# Antibody recognition of an M41 family peptidase

The target was a peptidase of family M41 from Pseudonocardiaceae, possibly a single domain of it.

Target sequence: MTTAAQQAVYAIETLAHHEAAHAVIALVGGGTAPKVRIWQASPTRWRGWTDMTFNETPEGDEAAALALLAGVPAERFWLEAHNVPRSRWPHDVEGSGARDRQLVHECLARIPRDQRPTFQAMQSKAERLVITHWDRITDLAARLVADQCVHHVTR

Starting antibody Fv: VH: EVQLVESGGGLVQPGRSLRLSCAASGFTISNGIMNWVRQAPGKGLEWVSGISSSAGRTSYADSVQGRFTISRDNGKNSLYLQMNSLRAEDTALYFCAKEALEFLDPGALGVWGQGTMVTVSS VL: QSELTQPRSVSGSPGQSVTISCTGSSSNSGLDNEVHWYQQHPGKAPKLLISGDSTRPSGVPDRFSGSKSGNTASLTISGLQAEDEADYYCQSMDYLGRRLVFGTGTDVTVL

Backbone model:
Amino acid sequence: MTTAAQQAVYAIETLAHHEAAHAVIALVGGGTAPKVRIWQASPTRWRGWTDMTFNETPEGDEAAALALLAGVPAERFWLEAHNVPRSRWPHDVEGSGARDRQLVHECLARIPRDQRPTFQAMQSKAERLVITHWDRITDLAARLVADQCVHHVTR
Amino acid sequence: EVQLVESGGGLVQPGRSLRLSCAASGFTISNGIMNWVRQAPGKGLEWVSGISSSAGRTSYADSVQGRFTISRDNGKNSLYLQMNSLRAEDTALYFCAKEALEFLDPGALGVWGQGTMVTVSS
Amino acid sequence: QSELTQPRSVSGSPGQSVTISCTGSSSNSGLDNEVHWYQQHPGKAPKLLISGDSTRPSGVPDRFSGSKSGNTASLTISGLQAEDEADYYCQSMDYLGRRLVFGTGTDVTVL
């Protein structure tokens, strides 16, 4: 396999795991994941999206924050599991979560201040949840790589 | 009845190896993180190692990194700890424990075995 | 490895309340992560008593309660009974959520 082909695999797999992690952690948290997809936005760029819904409660806002924070750990864990040296990482993994983190702050802001978890606690919890549910995340990611769109994600 | 049962403990000399086993019954370990926790005689609890449901991720306390290897066989519903280069400070009762699957309880150890004693002495 | 600091011992008479503290030590700026509590009778395995700072698992009496404020988590035993005489441990995750960390342990004595 060429170096360019290998880099393309790294990019697609990390993206698929990012979106799969959103969906799986949403379901574990009591939300829904009606649709998960990845697509080629240009000849050199893939993108992804996970539709998610949550209850409009502090518990639902916490679950949404955790699901949003799950993407980056899933990318990092896939790269680590495949022994990809950091010099060969396909993109800025931490930067890939910038929009997700913006939405997390909005979710946390809706939680009453006396019940509001810290951002660091949410990051730690999201990392542990991704580890806990890794098999489900990897299974869904494989379906995303194969089919590019998965509807009505369930356990 | 939900149970975890450890075995394989014993008296060994420093520098030697020992393999611990933990068998689950009444439930399956295939869907959760498993951990080893130890307790030296008269001392507190010390986390030793953890392993993901698929065995794809492992973690170790600094005191055992490079010497101990955690593994699991989901088909046999069992967890293992290979302990190499044993030292006197590894003397302890070794528990296996399963993490709770509850969304809000990551890291909580919900099911424990009774432990197997490892004594490392000259 | 980081530690969570607990008092070595606490005591109380039957019917009283006792509180066990658990304080984050030198590795991070407090107990941001959730804290779990375990009870261990002599010669027995630990038993999960409180999870997620304050949640009681099924079967745990309501006289056990947990709370957290700032850098300190607390386990309170109200209506202390003879069978509550045991060791108690807090536990949390490290900064990255990858390792587990136990507290130093507290010996509760019922007078």

All structures and binding outcomes described here were predicted by computation, not measured.

## Contacts at target Asp135 and Arg128

The first candidate carried H:p.Ser54Pro in CDR-H2 (H: and L: mark the heavy and light chains, each numbered sequentially; target residues have no prefix). The serine had formed a hydrogen bond with Asp135. In the prediction, the candidate came out far behind the starting antibody, which remained the working design. No reliable binding mode emerged. In this setting, the interface may have been unable to compensate for a lost hydroxyl and a stiffer loop.

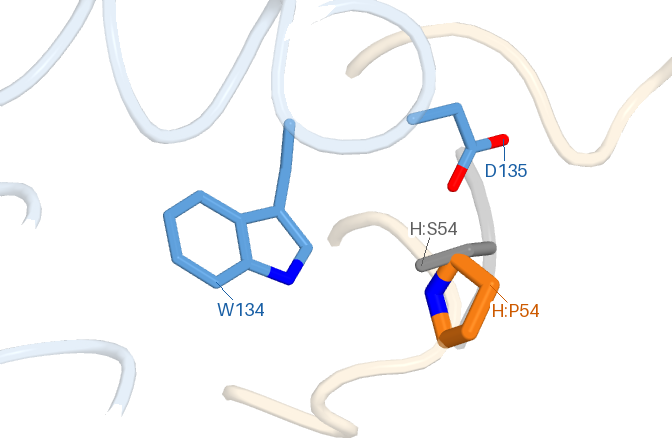
H:p.Ser54Pro beside Trp134 and Asp135, with the old side chain gray, the new one orange and target residues blue. In every panel, a dashed line is a polar contact in that particular model; the text counts only contacts that most of the models share.

In CDR-L3, L:p.Leu100Asp replaced a leucine that had only grazed Arg128. The prediction put this swap far behind, and the antibody could not be placed with confidence. An acid near an arginine can look attractive, but stripping water from a carboxylate may have cost more than any pairing returned.

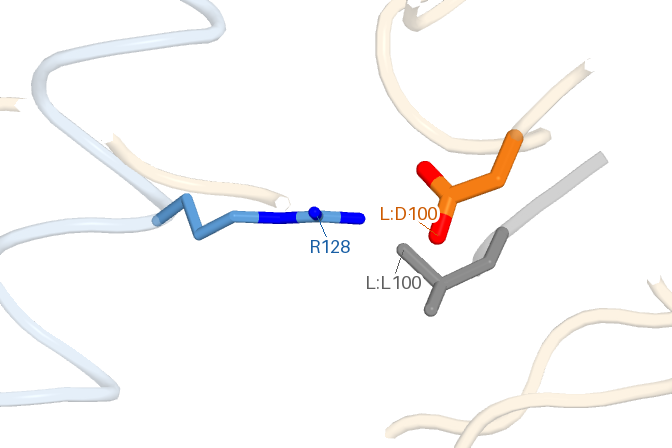
L:p.Leu100Asp beside target Arg128.

## The surfaces around target Phe77 and Leu129

H:p.Arg57Ile removed a CDR-H2 arginine that had rested against Phe77 and formed a salt bridge with Glu80. This candidate came out far ahead in the prediction and became the working design. The isoleucine kept the Phe77 contact and added Ile131 and Trp134. Nearby, H:Ser52 met Ile131, and H:Ser53 gained hydrogen bonds to the backbone of Thr132 and Asp135. A compact hydrocarbon probably suited this nonpolar patch better than a long, charged side chain, letting the loop settle closer.

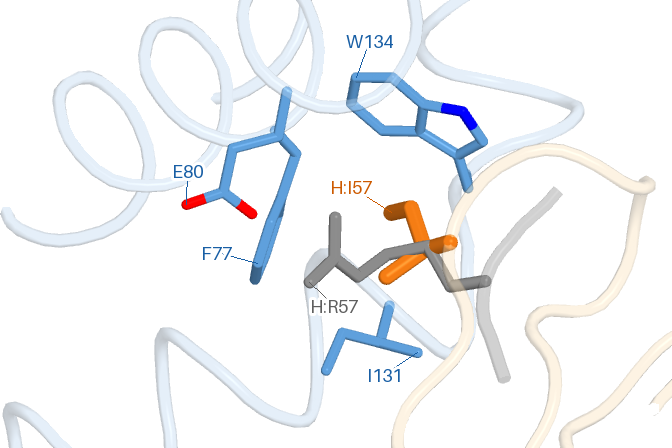
H:p.Arg57Ile among target Phe77, Glu80, Ile131 and Trp134.

The next candidate combined H:p.Phe103Gln with L:p.Asp32Tyr. The CDR-H3 phenylalanine had nestled among Ile25, Val28, Gly29, Ala63, Leu66 and Leu129, while the CDR-L1 aspartate had skimmed Thr118, Gln120 and Ala121. Together the swaps fell far behind in the prediction. The glutamine kept only a faint contact with Leu129, and H:Ser53 lost its bonds to the target backbone, although the tyrosine lay against Gln120 and H:Pro106 reached Leu129. Vacating the hydrophobic pocket was the likeliest cause, but neither swap was tested alone.

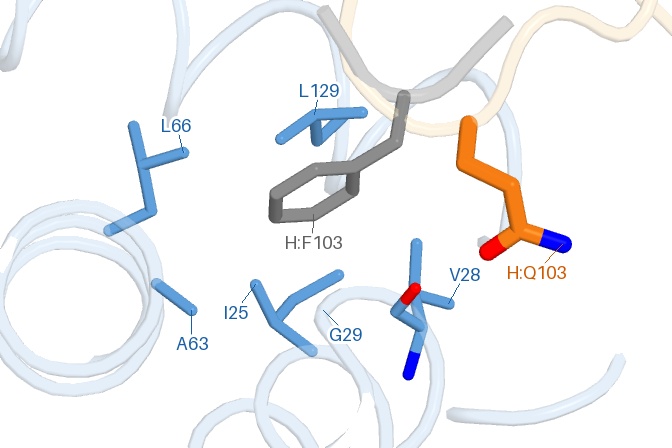
H:p.Phe103Gln with target Ile25, Val28, Gly29, Ala63, Leu66 and Leu129.

H:p.Ile33Tyr was paired with L:p.Arg98Leu. The CDR-H1 isoleucine had lain against Arg128, Ile131 and Thr132. The CDR-L3 arginine had contacted Phe77, formed a salt bridge with Glu80 and shared a backbone hydrogen bond with Arg128. The pair came out far behind, with no dependable complex predicted. Crowding by the tyrosine, loss of the salt bridge or both could have been responsible.

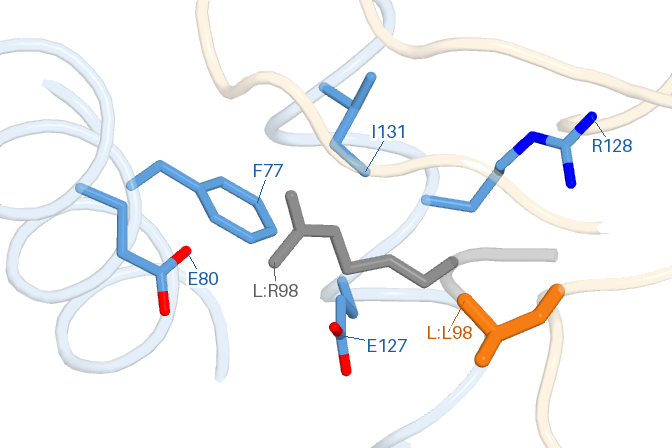
L:p.Arg98Leu with target Phe77, Glu80, Glu127, Arg128 and Ile131.

H:p.Gly32Ala and H:p.Ser52Tyr enlarged two small residues, a glycine that had brushed Thr132 and a serine that had sat against Ile131. The prediction left this candidate far behind and gave it no convincing placement. Space may have been short where these loops met the target helix, though the effect could not be assigned to either swap.

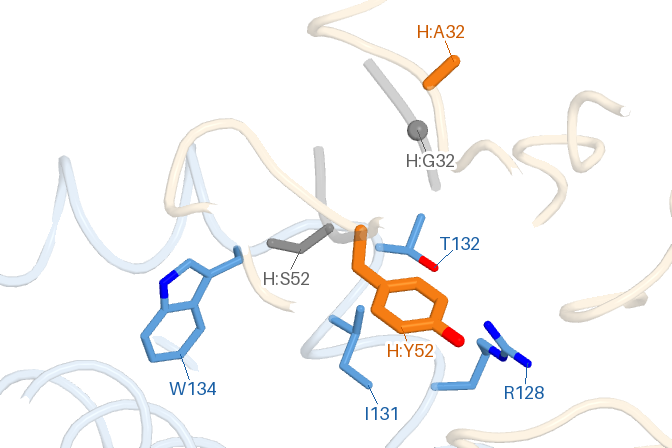
H:p.Ser52Tyr and H:p.Gly32Ala near target Arg128, Ile131, Thr132 and Trp134.

## Loops facing target Gln120 to Asp135

In CDR-H1, H:p.Ser30Asn changed a residue in only glancing contact with Asp135. The candidate came out about level in the prediction and was not kept. Asparagine touched Asp135 just as lightly, suggesting that this rim position made little distinction between the two polar side chains.

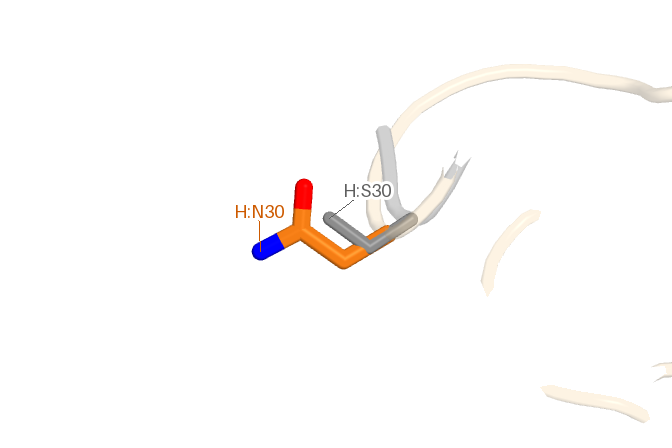
H:p.Ser30Asn, with no target residue near enough to be drawn.

H:p.Glu99Asp shortened the CDR-H3 acid that had formed a salt bridge with Arg128. It finished behind the working design in the prediction. The bridge survived and L:Tyr95 gained a backbone hydrogen bond with Ser124, but H:Ser53 lost its bond to the Asp135 backbone. Reaching the same arginine with one less methylene group may have shifted the antibody unfavorably.

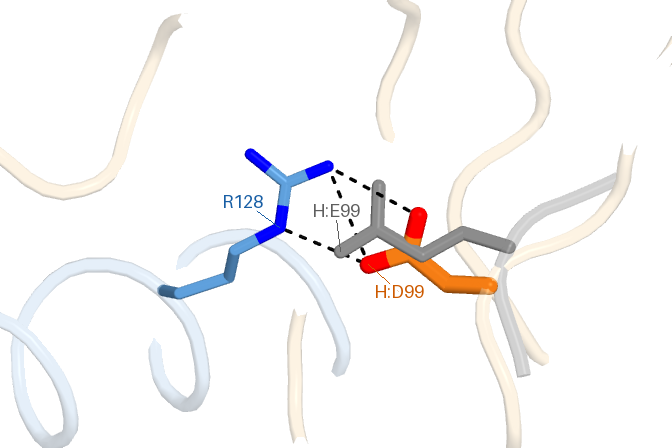
H:p.Glu99Asp beside target Arg128.

H:p.Ile33Tyr returned, now with L:p.Tyr95Arg. The isoleucine had contacted Arg128, Ile131 and Thr132, and the CDR-L3 tyrosine had shared a backbone hydrogen bond with Gln120. This combination landed far behind in the prediction, without a trustworthy binding mode. Both candidates bearing H:Tyr33 had thus fared alike, which cast suspicion on the bulky ring, although each also carried a light-chain swap.

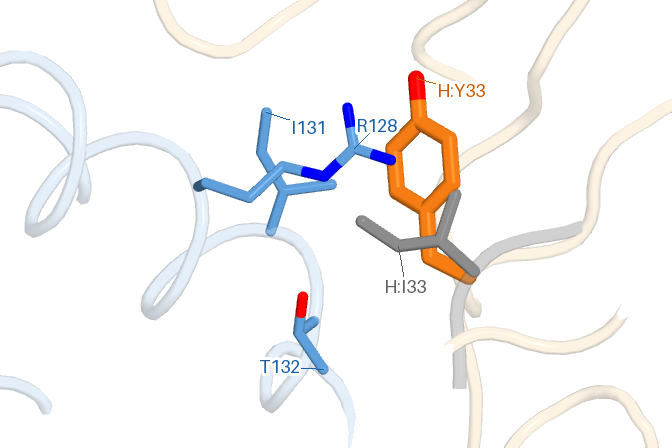
H:p.Ile33Tyr with target Arg128, Ile131 and Thr132.

H:p.Ser53Phe replaced a serine that had lain against Asp135 and hydrogen bonded to it, as well as to the backbone at Thr132 and Asp135. The prediction placed the candidate far behind. Phenylalanine found no consistent target contact. H:Ile57 parted from Trp134 and L:Leu100 from Arg128, while H:Ala55 met Trp134 and H:Pro106 met Leu129. The ring could not replace the hydroxyl's bonds and was probably too large for the same niche.

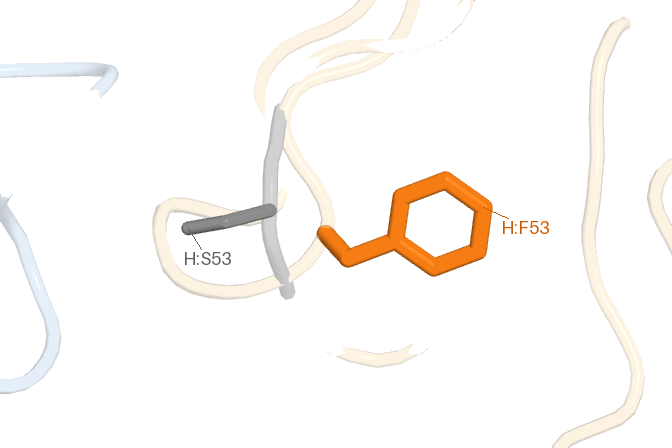
H:p.Ser53Phe, with the old antibody laid onto the new pose and no target residue within drawing range.

H:p.Asn35Tyr altered a CDR-H1 residue that had scarcely reached Arg128. This candidate came out far behind in the prediction, and its position on the target was uncertain. So slight a contact did not explain the loss; the tyrosine may instead have disturbed packing beneath the antibody's own loops.

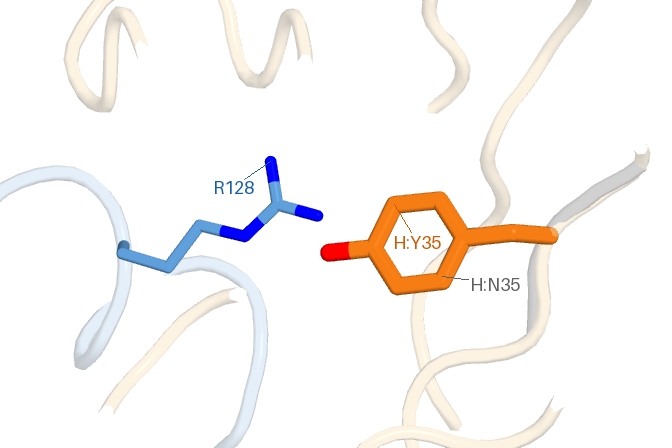
H:p.Asn35Tyr near target Arg128, with the variant laid onto the earlier design's pose.

## The target's acidic sites, Asp135 and Glu80

H:p.Ser54Pro was tried again, this time alongside H:Ile57. Here the serine had rested against Asp135 without its original hydrogen bond. The swap came out ahead in the prediction and joined the working design. Proline contacted Trp134 and Asp135, H:Ser52 moved from Ile131 to Trp134, and H:Leu101 gained a backbone hydrogen bond with His133. H:Ser53 traded its earlier bonds to the target backbone for one between its own backbone and that of Asp135.

The two H:Pro54 candidates differed only at heavy-chain position 57. Isoleucine there had probably seated the loop so that the H:Ser54 hydroxyl was dispensable and a rigid, nonpolar ring could lean on the tryptophan.

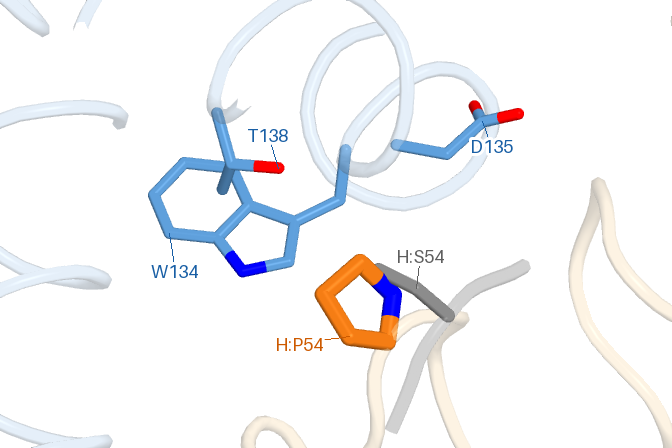
H:p.Ser54Pro with target Trp134, Asp135 and Thr138.

L:p.Arg98Lys conserved the charge of the residue that had touched Phe77, paired with Glu80 and shared a backbone hydrogen bond with Arg128. The prediction put it behind the working design. Lysine retained the Phe77 and Arg128 interactions but lost the salt bridge, suggesting that arginine's reach and broad guanidinium group mattered beyond charge alone.

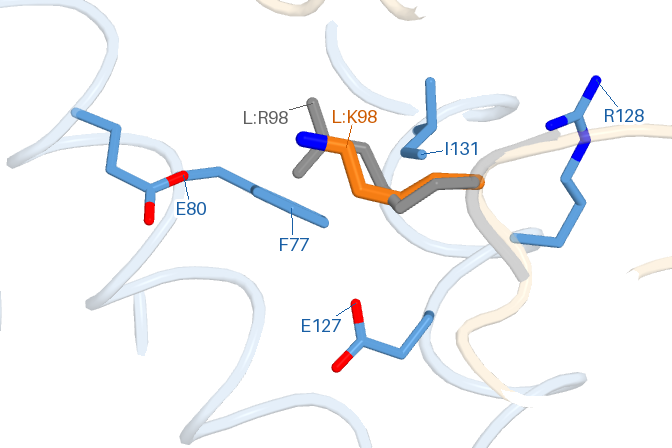
L:p.Arg98Lys among target Phe77, Glu80, Glu127, Arg128 and Ile131.

H:p.Asn31Ser trimmed a CDR-H1 residue that had lightly touched Asp135. The candidate ran about even in the prediction, so the working design stood. Serine formed a hydrogen bond with Asp135, but that bond may have done little more than replace one to water.

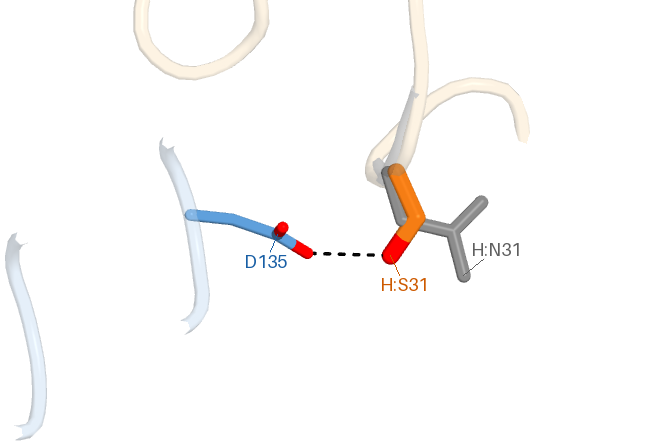
H:p.Asn31Ser beside target Asp135.

H:p.Asn31Ser was then combined with H:p.Ala100Lys in CDR-H3. The asparagine had grazed Asp135, and the alanine had grazed Thr132. This pair came out ahead in the prediction, and both swaps were kept. Serine again bonded to Asp135, while lysine made only marginal contact with Thr132. Since the serine alone had changed little, the gain appeared to require the lysine, by itself or in concert with H:Ser31. The contacts did not reveal why.

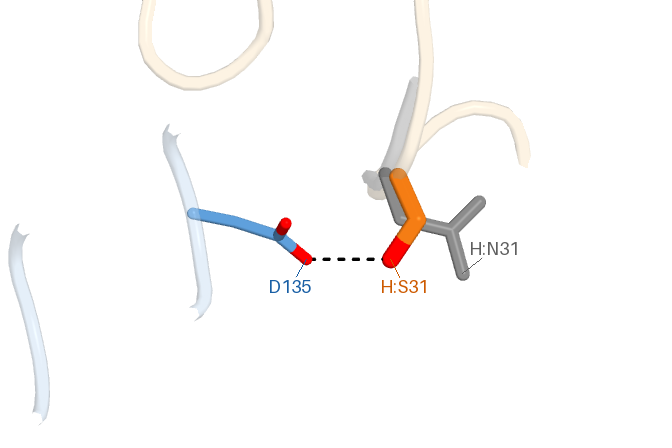
The H:p.Asn31Ser site of the paired candidate, with target Asp135.

## The interface as a whole

That candidate was the best overall and stood far ahead of the start in the prediction. It carried H:p.Asn31Ser, H:p.Ser54Pro, H:p.Arg57Ile and H:p.Ala100Lys, with the light chain unchanged.

Final antibody Fv: VH: EVQLVESGGGLVQPGRSLRLSCAASGFTISSGIMNWVRQAPGKGLEWVSGISSPAGITSYADSVQGRFTISRDNGKNSLYLQMNSLRAEDTALYFCAKEKLEFLDPGALGVWGQGTMVTVSS VL: QSELTQPRSVSGSPGQSVTISCTGSSSNSGLDNEVHWYQQHPGKAPKLLISGDSTRPSGVPDRFSGSKSGNTASLTISGLQAEDEADYYCQSMDYLGRRLVFGTGTDVTVL

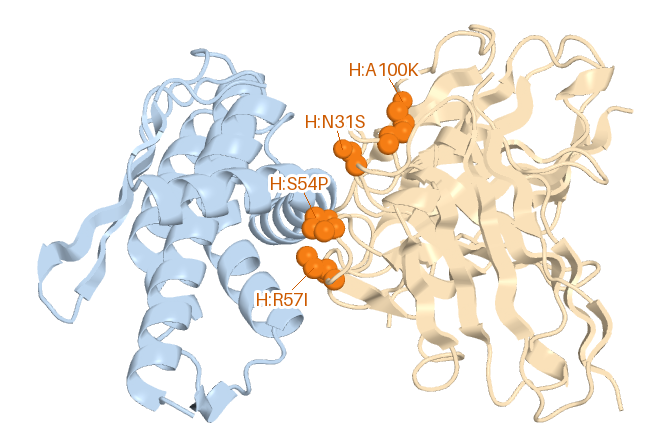
The final complex, with the target pale blue, the antibody pale orange and side chains that differ from the start as orange spheres.

The predictions favored nonpolar side chains on two target surfaces. Compact H:Ile57 covered Phe77, Ile131 and Trp134, with H:Pro54 helping only once that isoleucine was present. Aromatic H:Phe103 filled the pocket around Val28, Leu66 and Leu129. The favored charged partners were long: glutamate at H:99 for Arg128 and arginine at L:98 for Glu80. Along the helix, the best design kept aliphatic H:Ile33 against Ile131 and Thr132, and small H:Ser53 at Asp135. Lysine at H:100 was favored in the company of H:Ser31.

The predictions disfavored aromatic bulk at H:35 and H:53, aspartate at L:100 and shorter partners for Arg128 and Glu80. On the weaker evidence of paired swaps, they also argued against tyrosine at H:33 or H:52 and a polar replacement for H:Phe103.